# Shaping a minibinder for a bacterial sugar transporter

The target, from PTS sugar transporter subunit IIABC of Mycoplasmopsis cynos: MNKMKKKIEHKKNTIYQVDDLPFKISTLNSYLGVENYRVIDSKPSRLNIEIKDIAKVDLEKIKKLKGVSGIFVKSSTISIILGVYTNSVYQALNNNKRG

The starting binder, 94 residues long: SEEMEEYKKILIEFAKELIKLGLSRETIKKGLKDLLKNRFGLSNKEIIILLYYAIEEVEGFEYAEFNPENDENGEKAIDNLIDVIIDVIKDELQ

The predicted pose of the binder on its target:
């Protein structure tokens, strides 16, 4: 019976997260560029990604994706603001790397 | 504007104060939303713009790309950006 376990895990975690993806992960992969990125880490409400060639990244299209509030850029690192979708997108990008 | 620059400074210092007090994330978010909506009296669009400028200043981001026009309501974007400023300020204070 998992009711108590789910309740405890929800209260211990920091930010509410949903399991659903807000868009196809292949779409985001395309906008980041084939073999153009490495996922650095997942913060509570944003995803940090290192980019090899920023010119290959379609920032305009990424910022319009469902669930994306915006993108911050510093050097070759981008931070995609995903809120409740952050963990699901993080996991999907890591799984997509294996093919 | 000079008024928005002043609001930005107050927001950052207030967030630092709340974080240093060890308050829960939920309590800090409520306090920041109250400051922005009720004390400053800003619209959702103004709040989003202010949050972007504050985050850029604290973290040192070179630029941001955001879409303030097409959010079904600005509340979701504000909630997400408040989580970001809390995190970048926490990292700054370490």
């Amino acid at each position: 019976m998992n009711k108590m376990k789910k309740k405890i895990e929800h209260k211990k975690n920091t930010i509410y997260q949903v399991d659903d993806l807000p868009f196809k992960i292949s779409t985001l992969n395309s906008y980041l560029g084939v073999e153009n990125y490495r996922v650095i880490d997942s913060k509570p409400s944003r995803l940090n990604i290192e980019i090899k060639d920023i010119a290959k990244v379609d920032l305009e299209k990424i910022k319009k994706l469902k669930g994306v509030s915006g993108i911050f850029v510093k050097s070759s690192t981008i931070s995609i603001i995903l809120g409740v979708y952050t963990n699901s997108v993080y996991q999907a990008l890591n799984n997509n790397k294996r093919g | 504007s000079e008024e928005m620059e002043e609001y930005k400074k107050i927001l950052i210092e207030f967030a630092k104060e709340l974080i240093k007090l060890g308050l829960s994330r939920e309590t800090i978010k409520k306090g920041l939303k109250d400051l922005l909506k009720n004390r400053f009296g800003l619209s959702n669009k103004e709040i989003i713009i202010l949050l972007y400028y504050a985050i850029e200043e604290v973290e040192g981001f070179e630029y941001a790309e955001f879409n303030p026009e097409n959010d079904e309501n600005g509340e979701k974007a504000i909630d997400n950006l408040i989580d970001v400023i809390i995190d970048v300020i926490k990292d700054e204070l370490q």

The site centers on the target strand from S69 to K74, with hydrophobic F72 and nearby I81. A binder loop pairs with this strand, while binder helices 3 and 4 cover F72. Target K43, R46 and K63 add positive charge.

Every structure and binding outcome here is computed, not measured. Each step mutates the best design so far, and only improvements carry forward.

## Step 1: F61V+F66K+K90Q

Binder F61 rests against target F72, K74 and S79, while binder F66 and K90 make little contact. Would these mutations hurt the binder's grip?

No, predicted binding holds about steady, and the starting design stays. V61 keeps only target F72, but K66 and Q90 hydrogen-bond to target K63 and N13, possibly compensating.

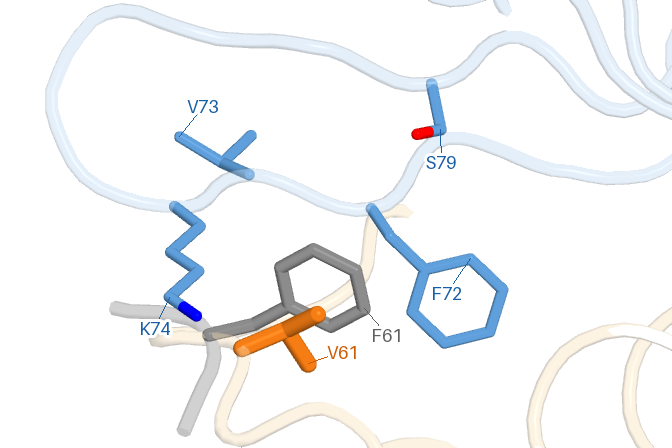
F61V beside target F72, K74 and S79, with the old side chain gray, the new one orange and target residues blue. Throughout, dashed lines are the polar contacts of just the one model drawn; the text counts only contacts that most of the models share.

## Step 2: G60Y+F61P

Binder G60, next to F61, only grazes target K74. Does this pair cost any binding?

Yes, predicted binding drops. Y60 adds almost no contact, and P61 reaches only target F72. Losing glycine's flexibility while adding a rigid proline may strain the loop.

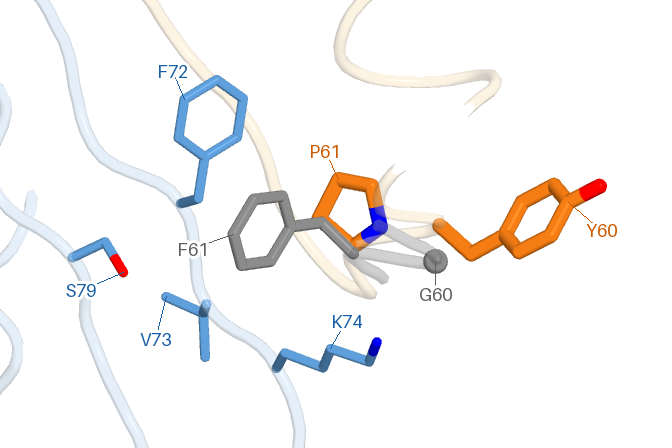
G60Y+F61P beside target F72, K74 and S79.

## Step 3: R25K+N80H+D83L

Binder R25 and D83 touch target I15, and binder N80 hydrogen-bonds to target S69. Keep or toss?

Toss: predicted binding is far worse. The complex cannot be modelled reliably, so there are no contacts to explain why.

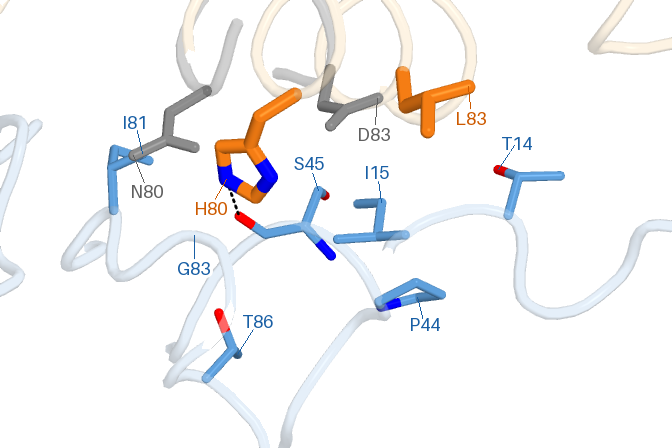
N80H+D83L near target I15, S45, I81 and G83.

## Step 4: I55V+E65L

Binder I55 touches target F72. Binder E65 forms a salt bridge with target K63 but sits near the target's negative E60. Is binding worse or better?

Better, by prediction, so both mutations carry forward. V55 still meets target F72, and L65 lies against target L59 and K63, keeping the backbone bond to I71. Relieving charge repulsion may outweigh the lost salt bridge, though neither mutation is tested alone.

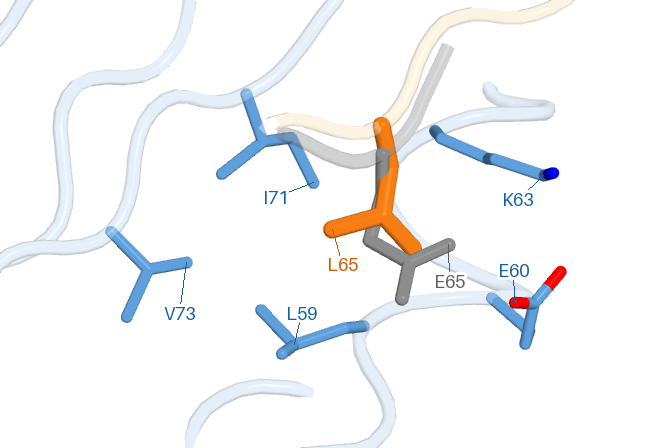
E65L among target L59, E60, K63 and I71.

## Step 5: Y63P+V88A

Binder Y63 pairs backbones with target V73, and binder V88 brushes target R46. Would this variant bind any differently?

Yes, it is predicted to bind far more weakly. P63 touches target F72 but, lacking an amide hydrogen, cannot donate a backbone bond. Its link to target V73 goes, as do binder E62's contacts with target K74 and S75. Binder A64 now pairs with target I71, apparently without making up the difference.

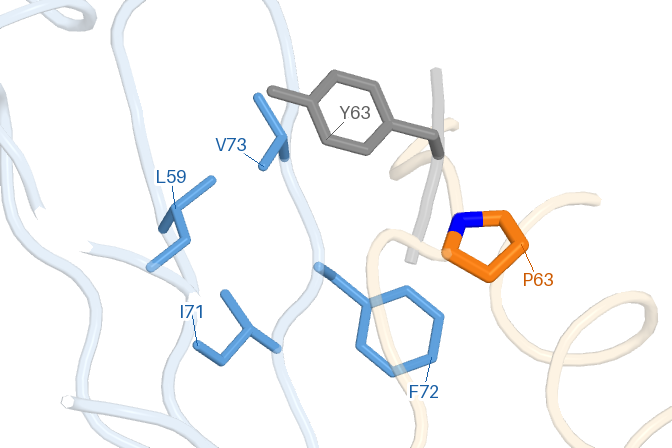
Y63P beside target I71, F72 and V73.

## Step 6: E2N+Y63P+A64I

Binder E2 has no stable contact, Y63 pairs with target V73, and binder A64 touches target F72. Would these mutations loosen the grip?

No, predicted binding improves, and all three carry forward. P63 again meets target F72, while I64 pairs with target I71 and nestles against I71 and V73. The larger side chain plausibly anchors the shifted loop, although positions 2 and 88 also differ from step 5.

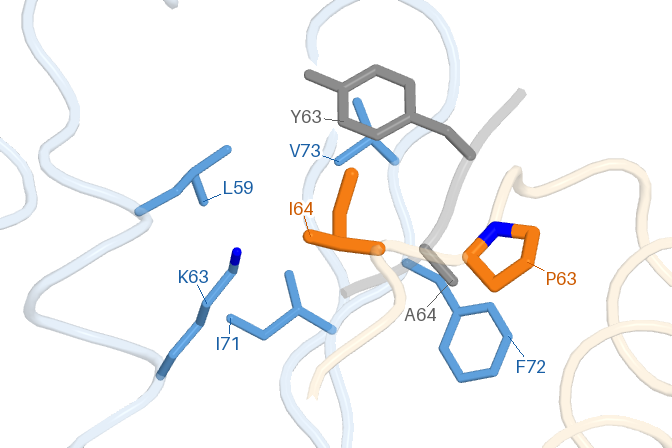
Y63P+A64I along target I71, F72 and V73.

## Step 7: Y52F+E62V+L65P

Binder Y52 and E62 hydrogen-bond to the target backbone at S69 and V73, and binder L65 now only skims target K63. Is there a cost in binding?

Yes, a large predicted one. V62 keeps its backbone bond, but F52 lacks the hydroxyl that reached target S69. P65 bonds to target K63, yet binder F66, P68 and E69 each lose a contact, suggesting a displaced loop.

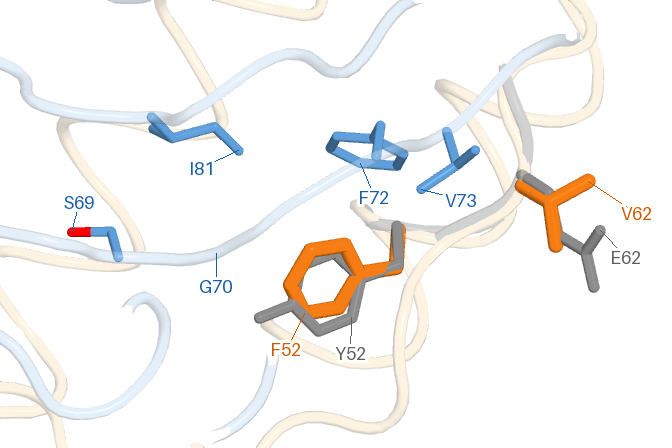
Y52F+E62V near target S69, F72 and V73.

## Step 8: E59K+I64Q+K90H

Binder E59 forms a salt bridge with target R46, binder I64 holds target I71 and V73, and binder K90 bonds to target N13. Are these mutations worth keeping?

No, modelled binding worsens sharply. K59 puts a positive charge near target R46, Q64 loses target I71, and H90 loses its contact. Any of these could contribute.

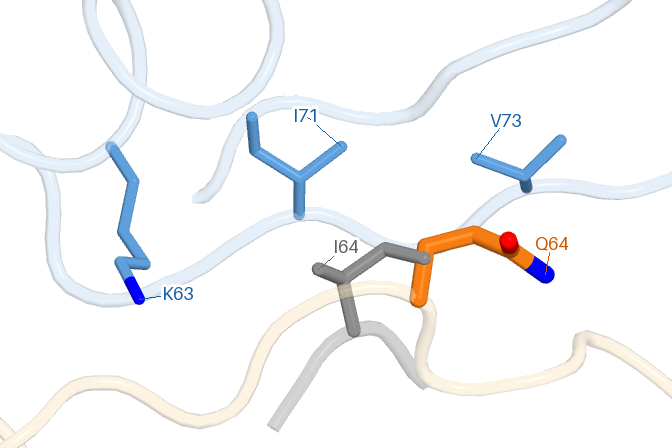
I64Q beside target K63, I71 and V73.

## Step 9: L65P+F66N

Binder L65 makes little contact, while F66 lies across target K63, G70 and I71. Does binding get better or worse?

Worse, in the prediction. P65 and N66 form hydrogen bonds, but binder P68 and E69 leave target S69 and K64. The new polar contacts seem a poor trade for the loop's packing.

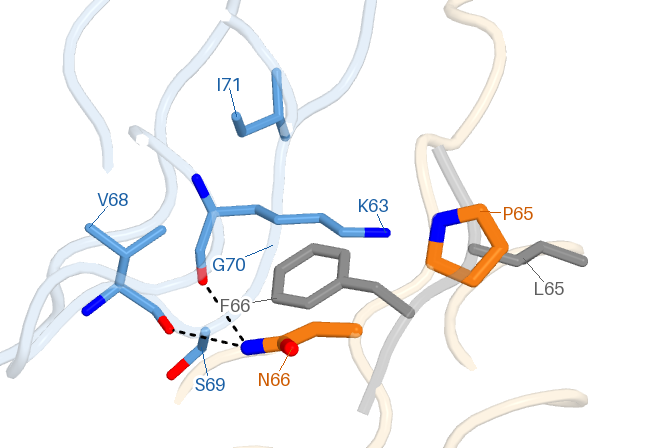
L65P+F66N near target K63, V68, G70 and I71.

## Step 10: L65N+D87E

Binder L65 grazes target K63, and binder D87 hydrogen-bonds to target S45. Would binding change?

Yes, it is expected to be much weaker. N65 makes scant contact. E87 gains a salt bridge with target R46 while binder D91 loses its own, so the longer acid may merely displace a neighbor.

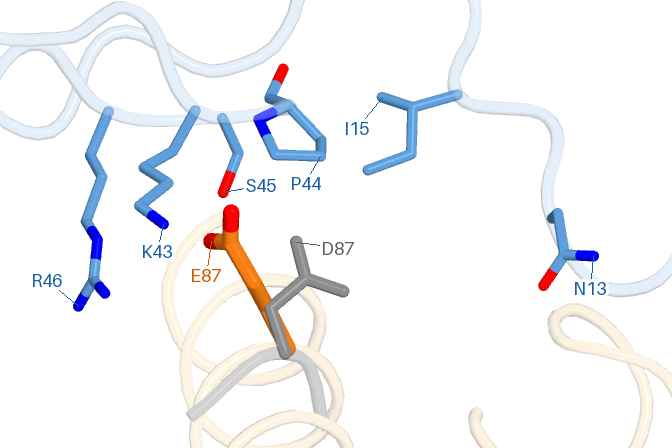
D87E beside target P44, S45 and R46.

## Step 11: G22Y+F61V+N80E

Binder G22 and N80 bond to target K12 and S69, and binder F61 now spans target F72, V73, K74, T77 and S79. Would this trio hurt the grip?

Yes, predicted binding weakens. E80 keeps its hydrogen bond, but Y22 loses contact and V61 reaches only target F72 and K74. Unlike in step 1, valine's smaller footprint may go uncompensated.

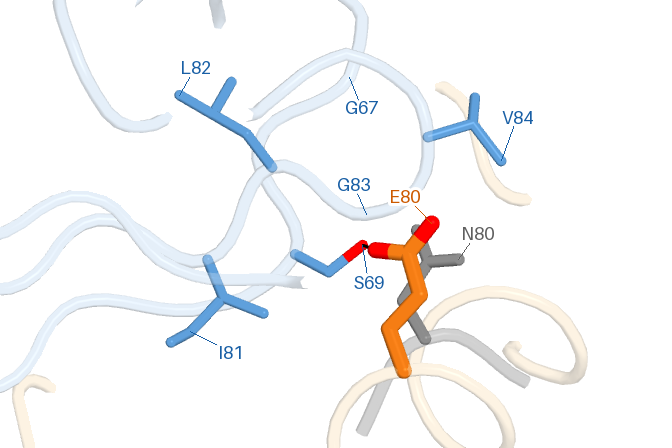
N80E near target S69 and G83.

## Step 12: R25L+L81Q

Binder R25 bonds to target N13 and touches I15, while binder L81 meets target F72. Do these mutations cost anything?

Yes, computed binding falls. L25 keeps target I15 but loses the hydrogen bond. Q81 sets a polar amide against target F72, probably a poorer match than leucine.

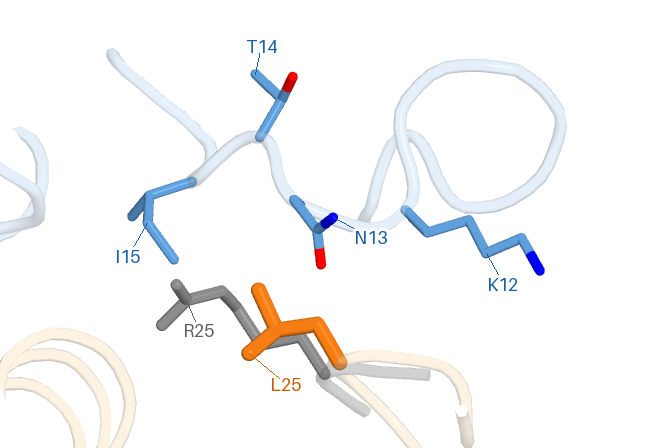
R25L beside target N13 and I15.

## Step 13: F61D+F66M+P68T

Binder F61 and F66 cover much of the target strand, and binder P68 touches target S69. Keep or toss?

Toss: predicted binding falls steeply. D61 retains only target F72 and K74, M66 trades packing for a backbone bond to target K63, and T68 disengages. Losing so much nonpolar contact at once is the likely cause.

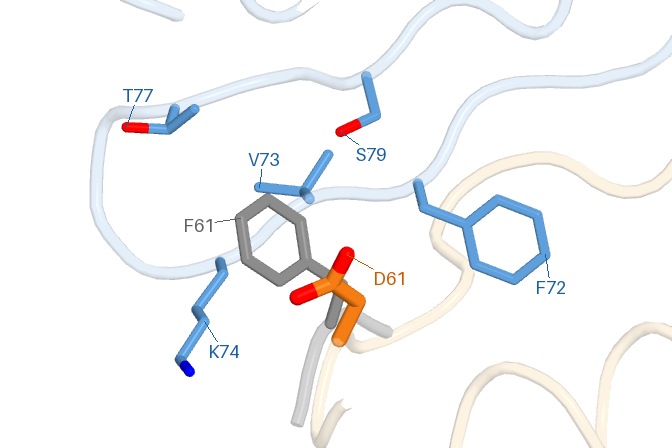
F61D near target F72, K74, T77 and S79.

## Step 14: Y52Q+E59R+L81Y

Binder Y52 bonds to the backbone of target S69, binder E59 pairs with target R46, and binder L81 touches target F72. Is binding worse or better?

Neither: the prediction is about the same, so the mutations are not kept. Q52 and R59 give up those polar contacts, but Y81 takes over the bond to target S69 and touches F72 and I81. One tyrosine appears to stand in for another.

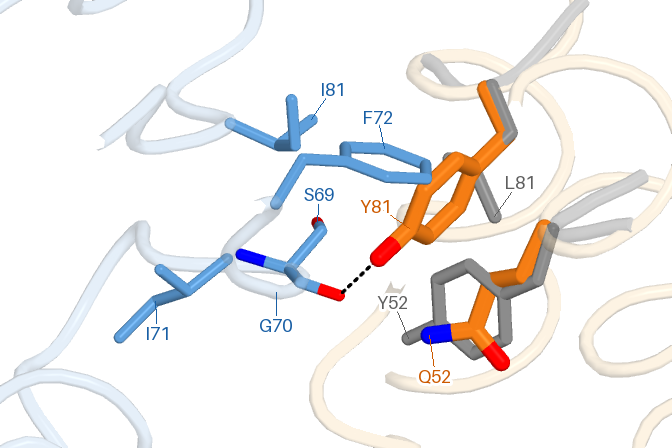
Y52Q+L81Y around target S69, F72 and I81.

## Step 15: E56A+E62V+D91E

Binder E56 now lacks a stable contact, E62 pairs with target V73, and binder D91 forms salt bridges with target K43 and R46. Would this variant bind differently?

Yes, more strongly by prediction, and all three mutations carry forward. A56 touches target F72, binder L81 gains target I81, and V62 and E91 preserve the existing bonds. Removing charge beside the hydrophobic patch may let it seat better.

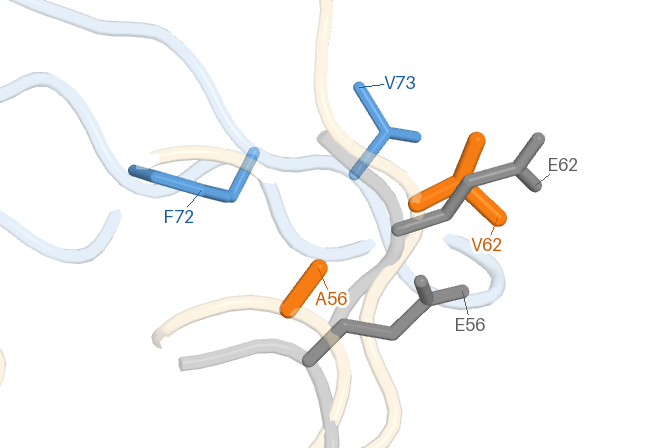
E56A+E62V beside target F72 and V73.

## Step 16: E3Q+L65P+G74Q

Binder E3, L65 and G74 have no lasting target contacts. Would changing them hurt the grip?

Yes, modelled binding weakens. Q3 and Q74 stay off the target. P65 bonds to target K63, but binder F66, P68 and E69 lose contacts, again suggesting that proline distorts this stretch.

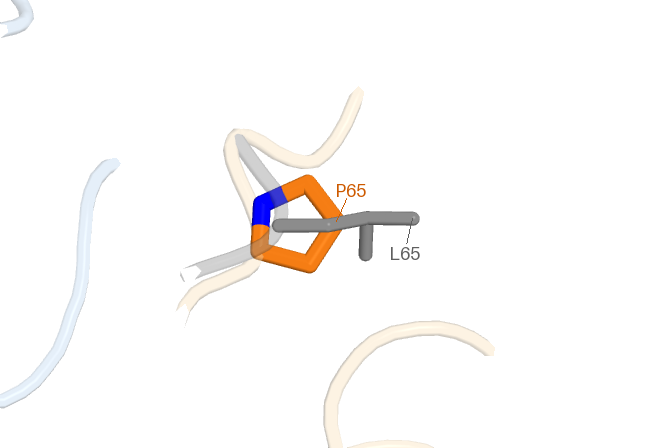
L65P, with no target residue close enough to draw.

## Step 17: L65P+F66N+K76I

Binder L65 sits free, F66 covers target K63, G70 and I71, and binder K76 brushes target S69. Does this combination cost binding?

Yes, the predicted loss is large. P65 and N66 bond to target K63 and S69, while I76 adds little. Binder Y52, P68 and E69 lose packing, consistent with a poorly seated loop.

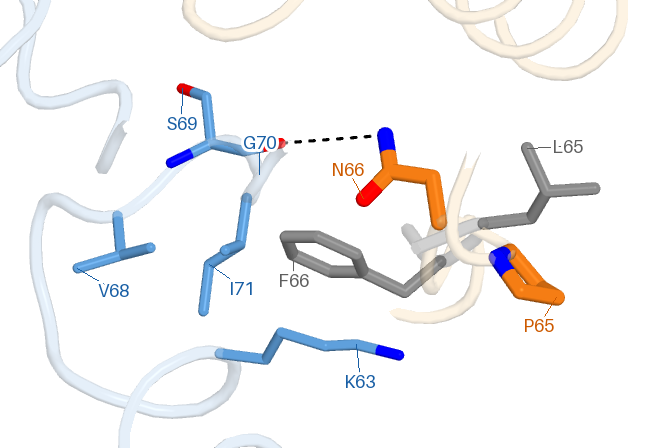
L65P+F66N near target K63, S69, G70 and I71.

## What this target wants

The best design comes from step 15 and carries E2N+I55V+E56A+E62V+Y63P+A64I+E65L+D91E. It is predicted to bind far better than the start, with a confidently modelled interface.

Its sequence: SNEMEEYKKILIEFAKELIKLGLSRETIKKGLKDLLKNRFGLSNKEIIILLYYAVAEVEGFVPILFNPENDENGEKAIDNLIDVIIDVIKEELQ

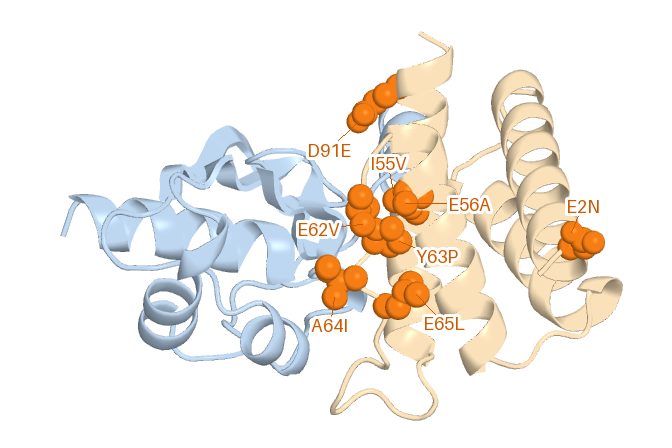
The final complex, with the target pale blue, the binder pale orange and side chains that differ from the start as orange spheres.

The predictions favor a nonpolar cover over target F72, built from binder Y52, V55, A56, F61, P63 and L81. Binder positions 62 and 64 pair backbones with target V73 and I71. Proline at binder 63 succeeds in the variant with isoleucine at 64, and phenylalanines at 61 and 66 give broad packing.

Around that core, they favor polar partners: a tyrosine and binder N80 for target S69, binder R25 for target N13, binder D87 for target S45, and an acid at binder 91 for target K43 and R46.

They disfavor polar replacements at binder 64 and 65, and shrinking the loop's aromatics without compensation. Every variant with proline at binder 65 is predicted to bind worse, although the final leucine there has no stable target contact. Because the mutations come in groups, these preferences remain inferences.